# Designing a minibinder for an ATP-binding cassette domain-containing protein

The binder covers a stretch of helices, loops and strand on its target, an ATP-binding cassette domain-containing protein, where tyrosines and other hydrophobic side chains lie among charged ones. The 63-residue starting design meets this surface mainly with its second and third helices.

Target sequence: MIECKKISKTFGKTTVLKDFDYIVGETGLHTVTGPSGRGKTTLARLIMGLERPDSGEILYKEGIRISPVFPENRLIPTLTCLENVEYAAKNRAKSREMLHRLKLGGWEDAYPGQLSSGMKRRVALARALAYGGNILILDEPFAGLDAALKSYVLELLLYHGKTMPVLLFSHEVALVKPVSHHFLDLQMLPKSY

Starting binder: MEYTPEEQYKKFKKLLKKAQENSRSGKDEEKRHFASLLKKFPKMNKKDRELFITQFKIYYLFR

All structures and binding outcomes here are computed, not measured. Each step alters the current lead, the best binder so far.

## Step 1: Q55N and F56E

Are Q55N and F56E together likely to harm binding?

Result: Yes, they are predicted to be very harmful. In helix 3, Q55 hydrogen-bonds to target R74 and rests against target Y87, which also bonds to the backbone of binder F56. The variant cannot be placed reliably on the target, and neither substitution can be blamed alone. The starting design stays.

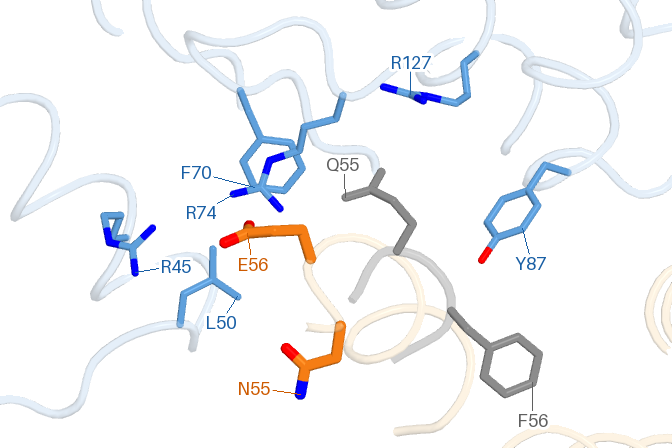
Q55N and F56E laid onto the earlier pose near target R74 and Y87, with old side chains gray, new ones orange and target residues blue. Dashes in these pictures mark polar contacts in a single prediction; only those that persist from model to model count as bonds in the text.

## Step 2: R63E

Would R63E help or hurt the interaction?

Result: Neither, really, by prediction. The binder's last residue only grazes target I64, R65 and I66, and glutamate just brushes R65. So little contact may explain why reversing the charge is tolerated. The current lead keeps R63.

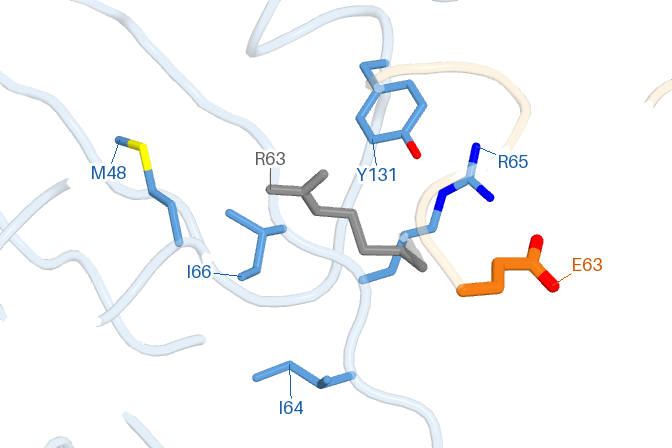
R63E beside target I64, R65 and I66.

## Step 3: F62R

What is the net effect of F62R on binding?

Result: A predicted net gain. In the binder's terminal loop, F62 lies against target M48, Y60 and I66. Arginine instead hydrogen-bonds to the backbone of M48, while binder E30 loses its salt bridge to target K90. This edge may be a poor home for an aromatic ring. F62R is carried forward.

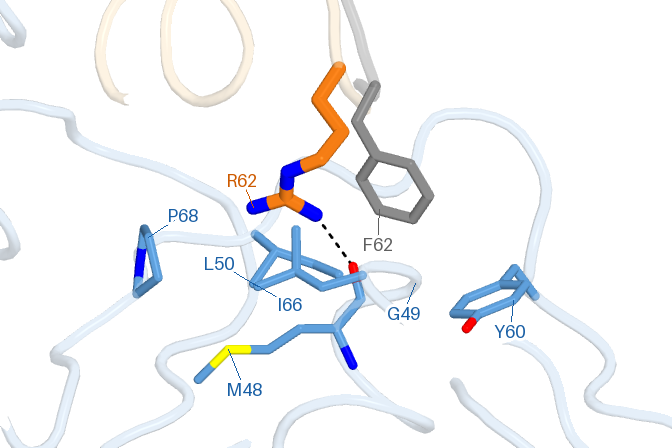
F62R beside target M48, Y60 and I66.

## Step 4: L51E

Would one anticipate weaker binding with L51E?

Result: Yes, weaker binding is expected. L51 in helix 3 touches target R74 and I76. Glutamate forms a salt bridge with R74 but leaves I76, and binder Q55 shifts from R74's side chain to its backbone and to target R127. The new polar bonds apparently cannot repay the lost hydrophobic contact. L51 stays.

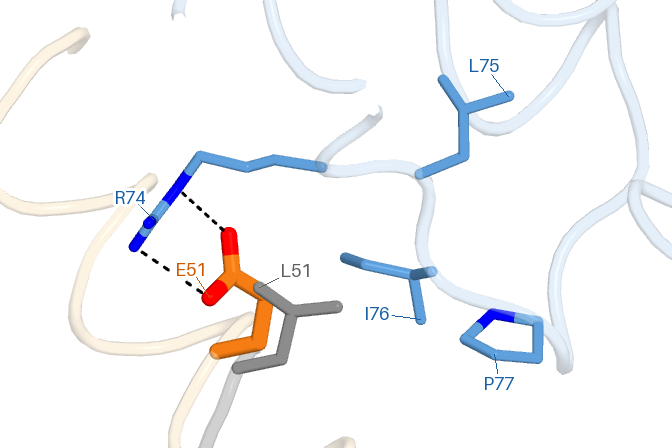
L51E beside target R74 and I76.

## Step 5: H33L and D48S

Are H33L and D48S bad news for binding?

Result: No, the prediction is good news. In the current lead, H33 of helix 2 contacts target E86; leucine also reaches target Y87 and K90. In helix 3, D48 leans on target P77, which serine only skims. Binder E29 also gains a hydrogen bond to the backbone of target R92. Leucine's wider packing may be responsible, though its effect is not isolated. Both substitutions are kept.

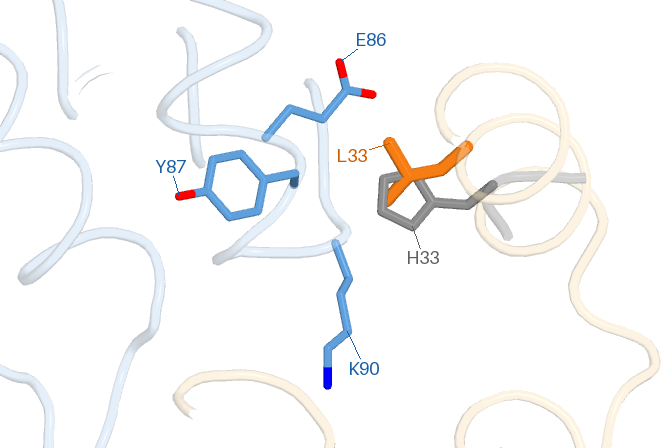
H33L beside target E86, Y87 and K90.

## Step 6: Q55N

Is Q55N alone likely to harm binding?

Result: Yes, it is predicted to be harmful. Asparagine, one carbon shorter, still touches target Y87, but trades packing and hydrogen bonding with target R74's side chain for a bond to its backbone. Glutamine's reach seems to matter, and Q55 stays.

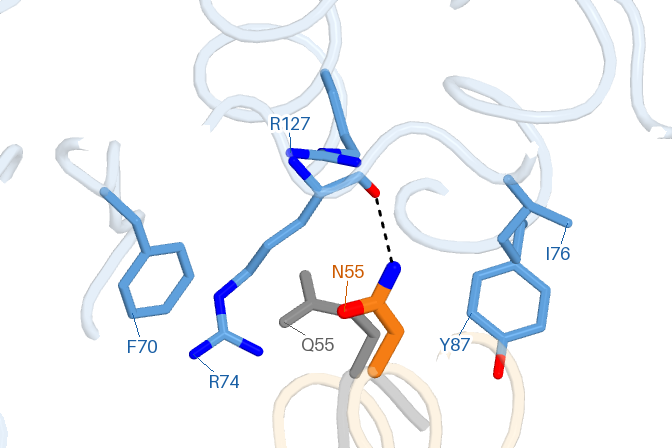
Q55N beside target R74 and Y87.

## Step 7: I58T and R62F

Would I58T with R62F help or hurt?

Result: Hurt, according to the prediction. Threonine in helix 3 preserves I58's contact with target F70 but offers that ring a smaller, more polar partner. Binder R62 only brushes target M48 in the current lead, and phenylalanine finds no lasting contact. Either change could contribute, and neither is kept.

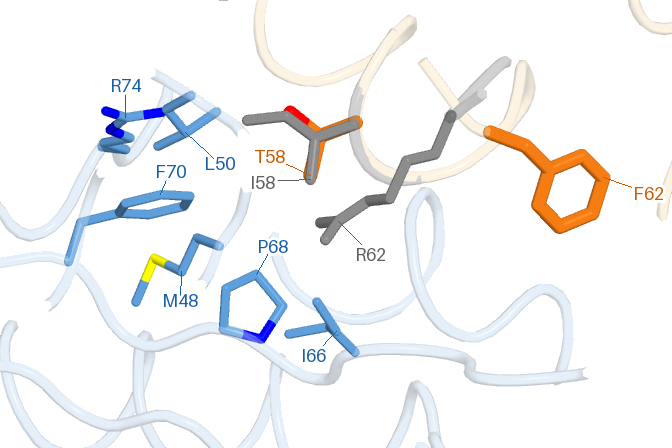
I58T and R62F near target M48 and F70.

## Step 8: S48T and F52W

What is the net effect of S48T with F52W?

Result: A net loss in predicted binding. Both helix 3 positions gain contact: threonine settles against target P77, and tryptophan adds target L79 to F52's partners, I76 and Y87. However, binder M44 loses its hold on I76, so the larger ring may crowd its neighbors. The pair is dropped.

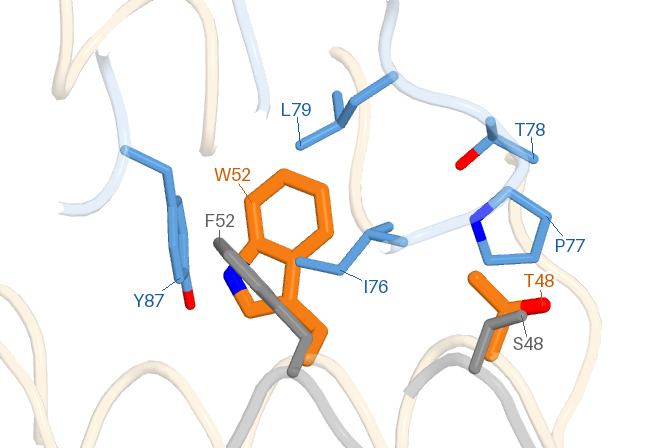
S48T and F52W near target I76, P77, L79 and Y87.

## Step 9: E29D and K40Y

Would one expect the variant with E29D and K40Y to bind less well?

Result: Yes, far weaker binding is expected. In helix 2, E29 touches target N91 and bonds to the backbone of target R92, while K40 lies along target L79 and pairs with target E83. Aspartate shortens the reach and tyrosine removes the charge, but the variant has no trustworthy pose to show which matters. The current lead stands.

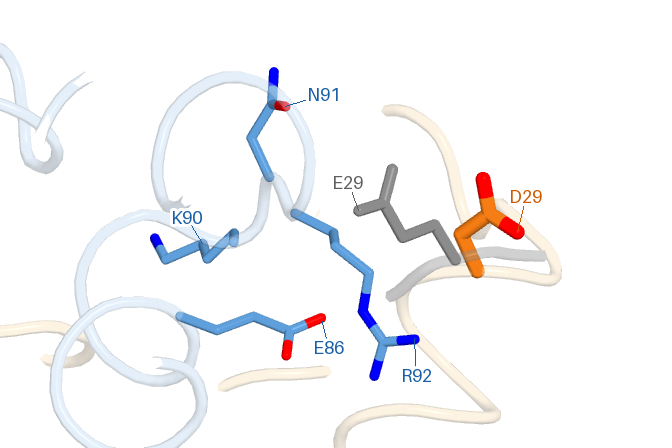
E29D laid onto the earlier pose near target E86, N91 and R92.

## Step 10: E30N

Is E30N bad news for binding?

Result: Yes, the prediction is bad news. Both side chains at this helix 2 position merely graze target K90, so direct contacts explain little. Losing a negative charge near that lysine may matter, as may binder L33's lost contact with it. E30 stays.

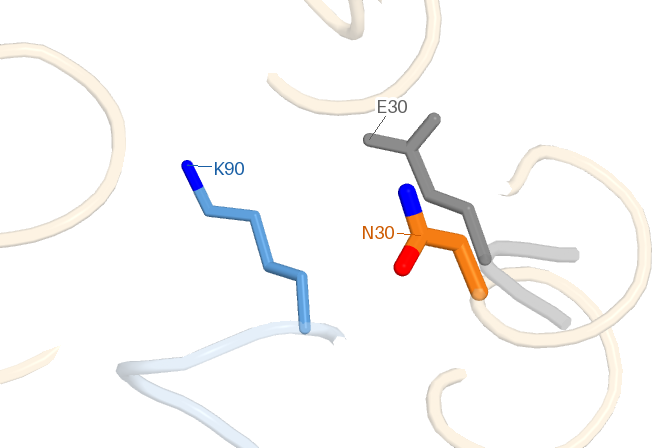
E30N beside target K90.

## Step 11: Y60H

Is Y60H in the binder likely to be harmful?

Result: No, it is predicted to be beneficial. Histidine in helix 3 preserves the hydrogen bond to target Y87's backbone and the contact with target K90, and nestles against target A88 in place of Y87. Binder E30 regains its salt bridge to K90, which binder F34 now touches too. The smaller ring may allow a closer fit. Y60H joins the current lead.

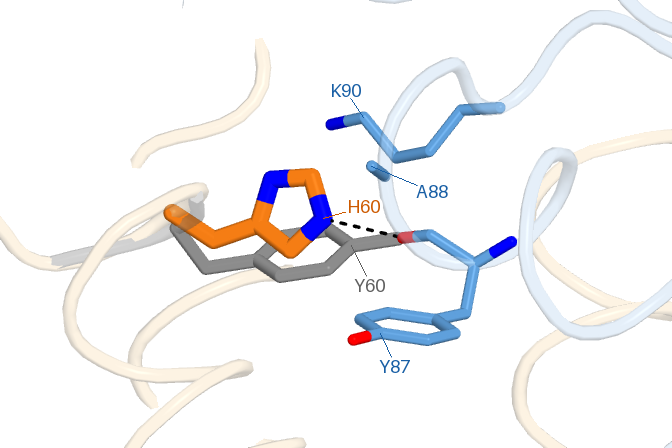
Y60H beside target Y87, A88 and K90.

## Step 12: Q55N

Would Q55N help or hurt now that the binder carries H60?

Result: It is again predicted to hurt. Asparagine keeps glutamine's hydrogen bonds and packing with target R74 and Y87, so its own contacts do not explain the loss. Binder K40 parts from target L79, and binder Y59 from Y87, hinting that the interface shifts to accommodate the shorter side chain. Q55 stays.

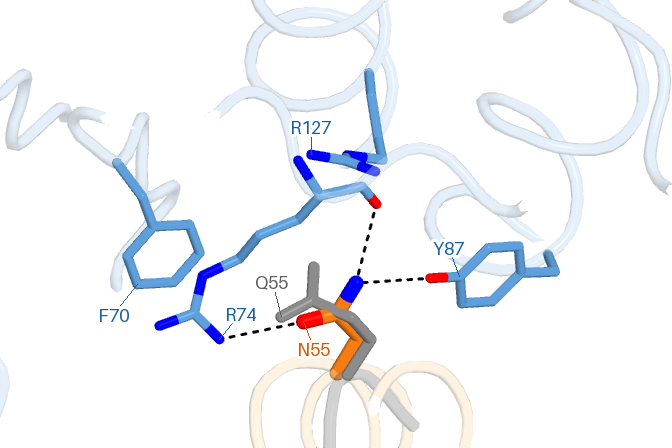
Q55N among target F70, R74, Y87 and R127.

## Step 13: R62A

What is the net effect of R62A?

Result: No net effect is predicted. R62 now touches target I66 and bonds to its backbone, whereas alanine makes no stable contact. The gain in step 3 may therefore owe more to removing phenylalanine than to adding arginine. The current lead retains R62.

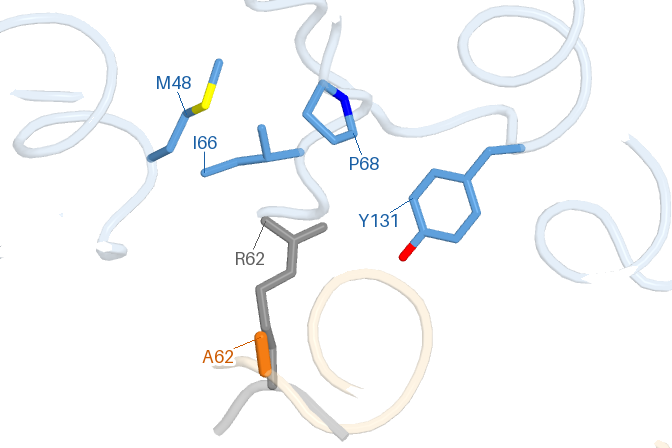
R62A near target M48 and I66.

## Step 14: F52W and R62Q

Would one anticipate weaker binding with F52W and R62Q?

Result: Yes, much weaker binding is predicted. Tryptophan again reaches target L79, but swaps packing against target Y87 for a backbone hydrogen bond. Glutamine keeps the bond to target I66 and adds contacts with target R65 and Y131, while binder I58 loses target L50. Steps 8 and 13 cast suspicion on tryptophan, though it is never tried alone. Neither substitution is kept.

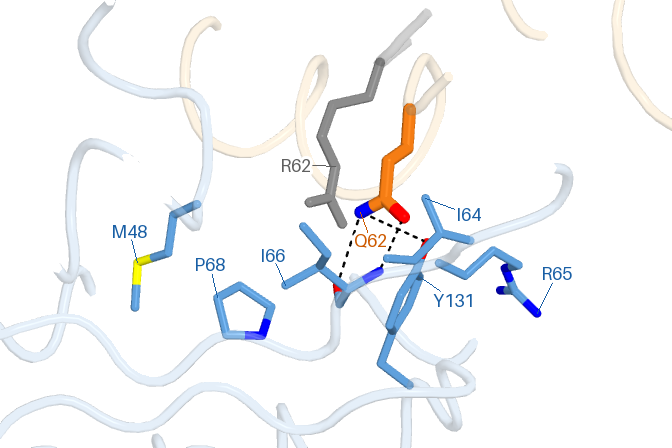
R62Q beside target R65, I66 and Y131.

## Step 15: N22R and Y59F

Are N22R and Y59F bad news for binding?

Result: No, they are good news for predicted binding. Position 22 in helix 1 has no lasting target contact before or after. In helix 3, phenylalanine keeps Y59's place among target P68, Y87, A88, R127 and Y131, giving up the hydrogen bond to R127. This pocket may prefer a ring without a hydroxyl, though N22R could contribute indirectly. Both are kept.

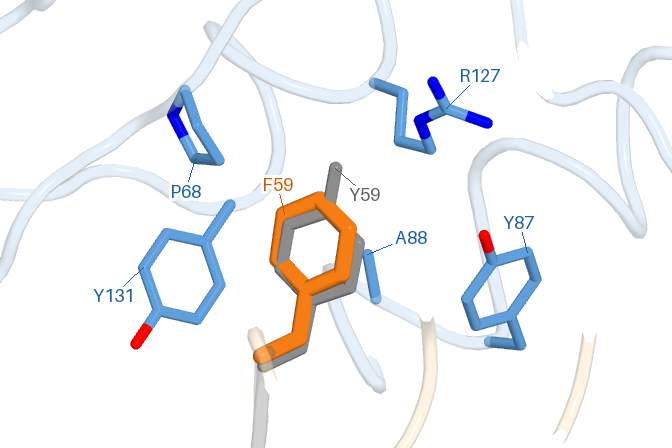
Y59F among target P68, Y87, A88, R127 and Y131.

## What this target wants

The best design carries N22R, H33L, D48S, Y59F, Y60H and F62R. Its interface is modelled with confidence, and it is predicted to bind far better than the start.

Final binder: MEYTPEEQYKKFKKLLKKAQERSRSGKDEEKRLFASLLKKFPKMNKKSRELFITQFKIFHLRR

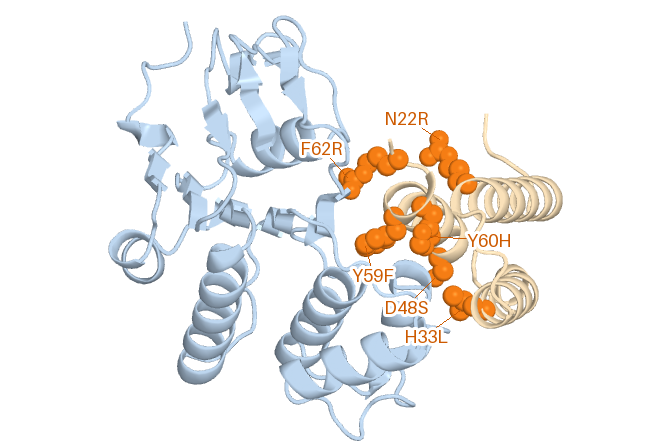
The final complex, with the target pale blue, the binder pale orange and side chains that differ from the start as orange spheres.

The predictions favor a largely hydrophobic face on helix 3: L51 and F52 over target I76, I58 against target L50 and F70, and F59 in the pocket beside target Y87. They also favor glutamine at 55, bridging target R74 and Y87, and histidine at 60, bonding to Y87's backbone. On helix 2, the favored design sets L33, F34 and L37 against the target's E86 to K90 stretch, with E30 opposite target K90 and K40 opposite target E83.

At the binder's tail, alanine at 62 and glutamate at 63 are tolerated. The predictions argue against shortening Q55, making 51 acidic or replacing E30 with asparagine. With less certainty, because they come in pairs, they also disfavor tryptophan at 52, threonine at 58, and E29D with K40Y.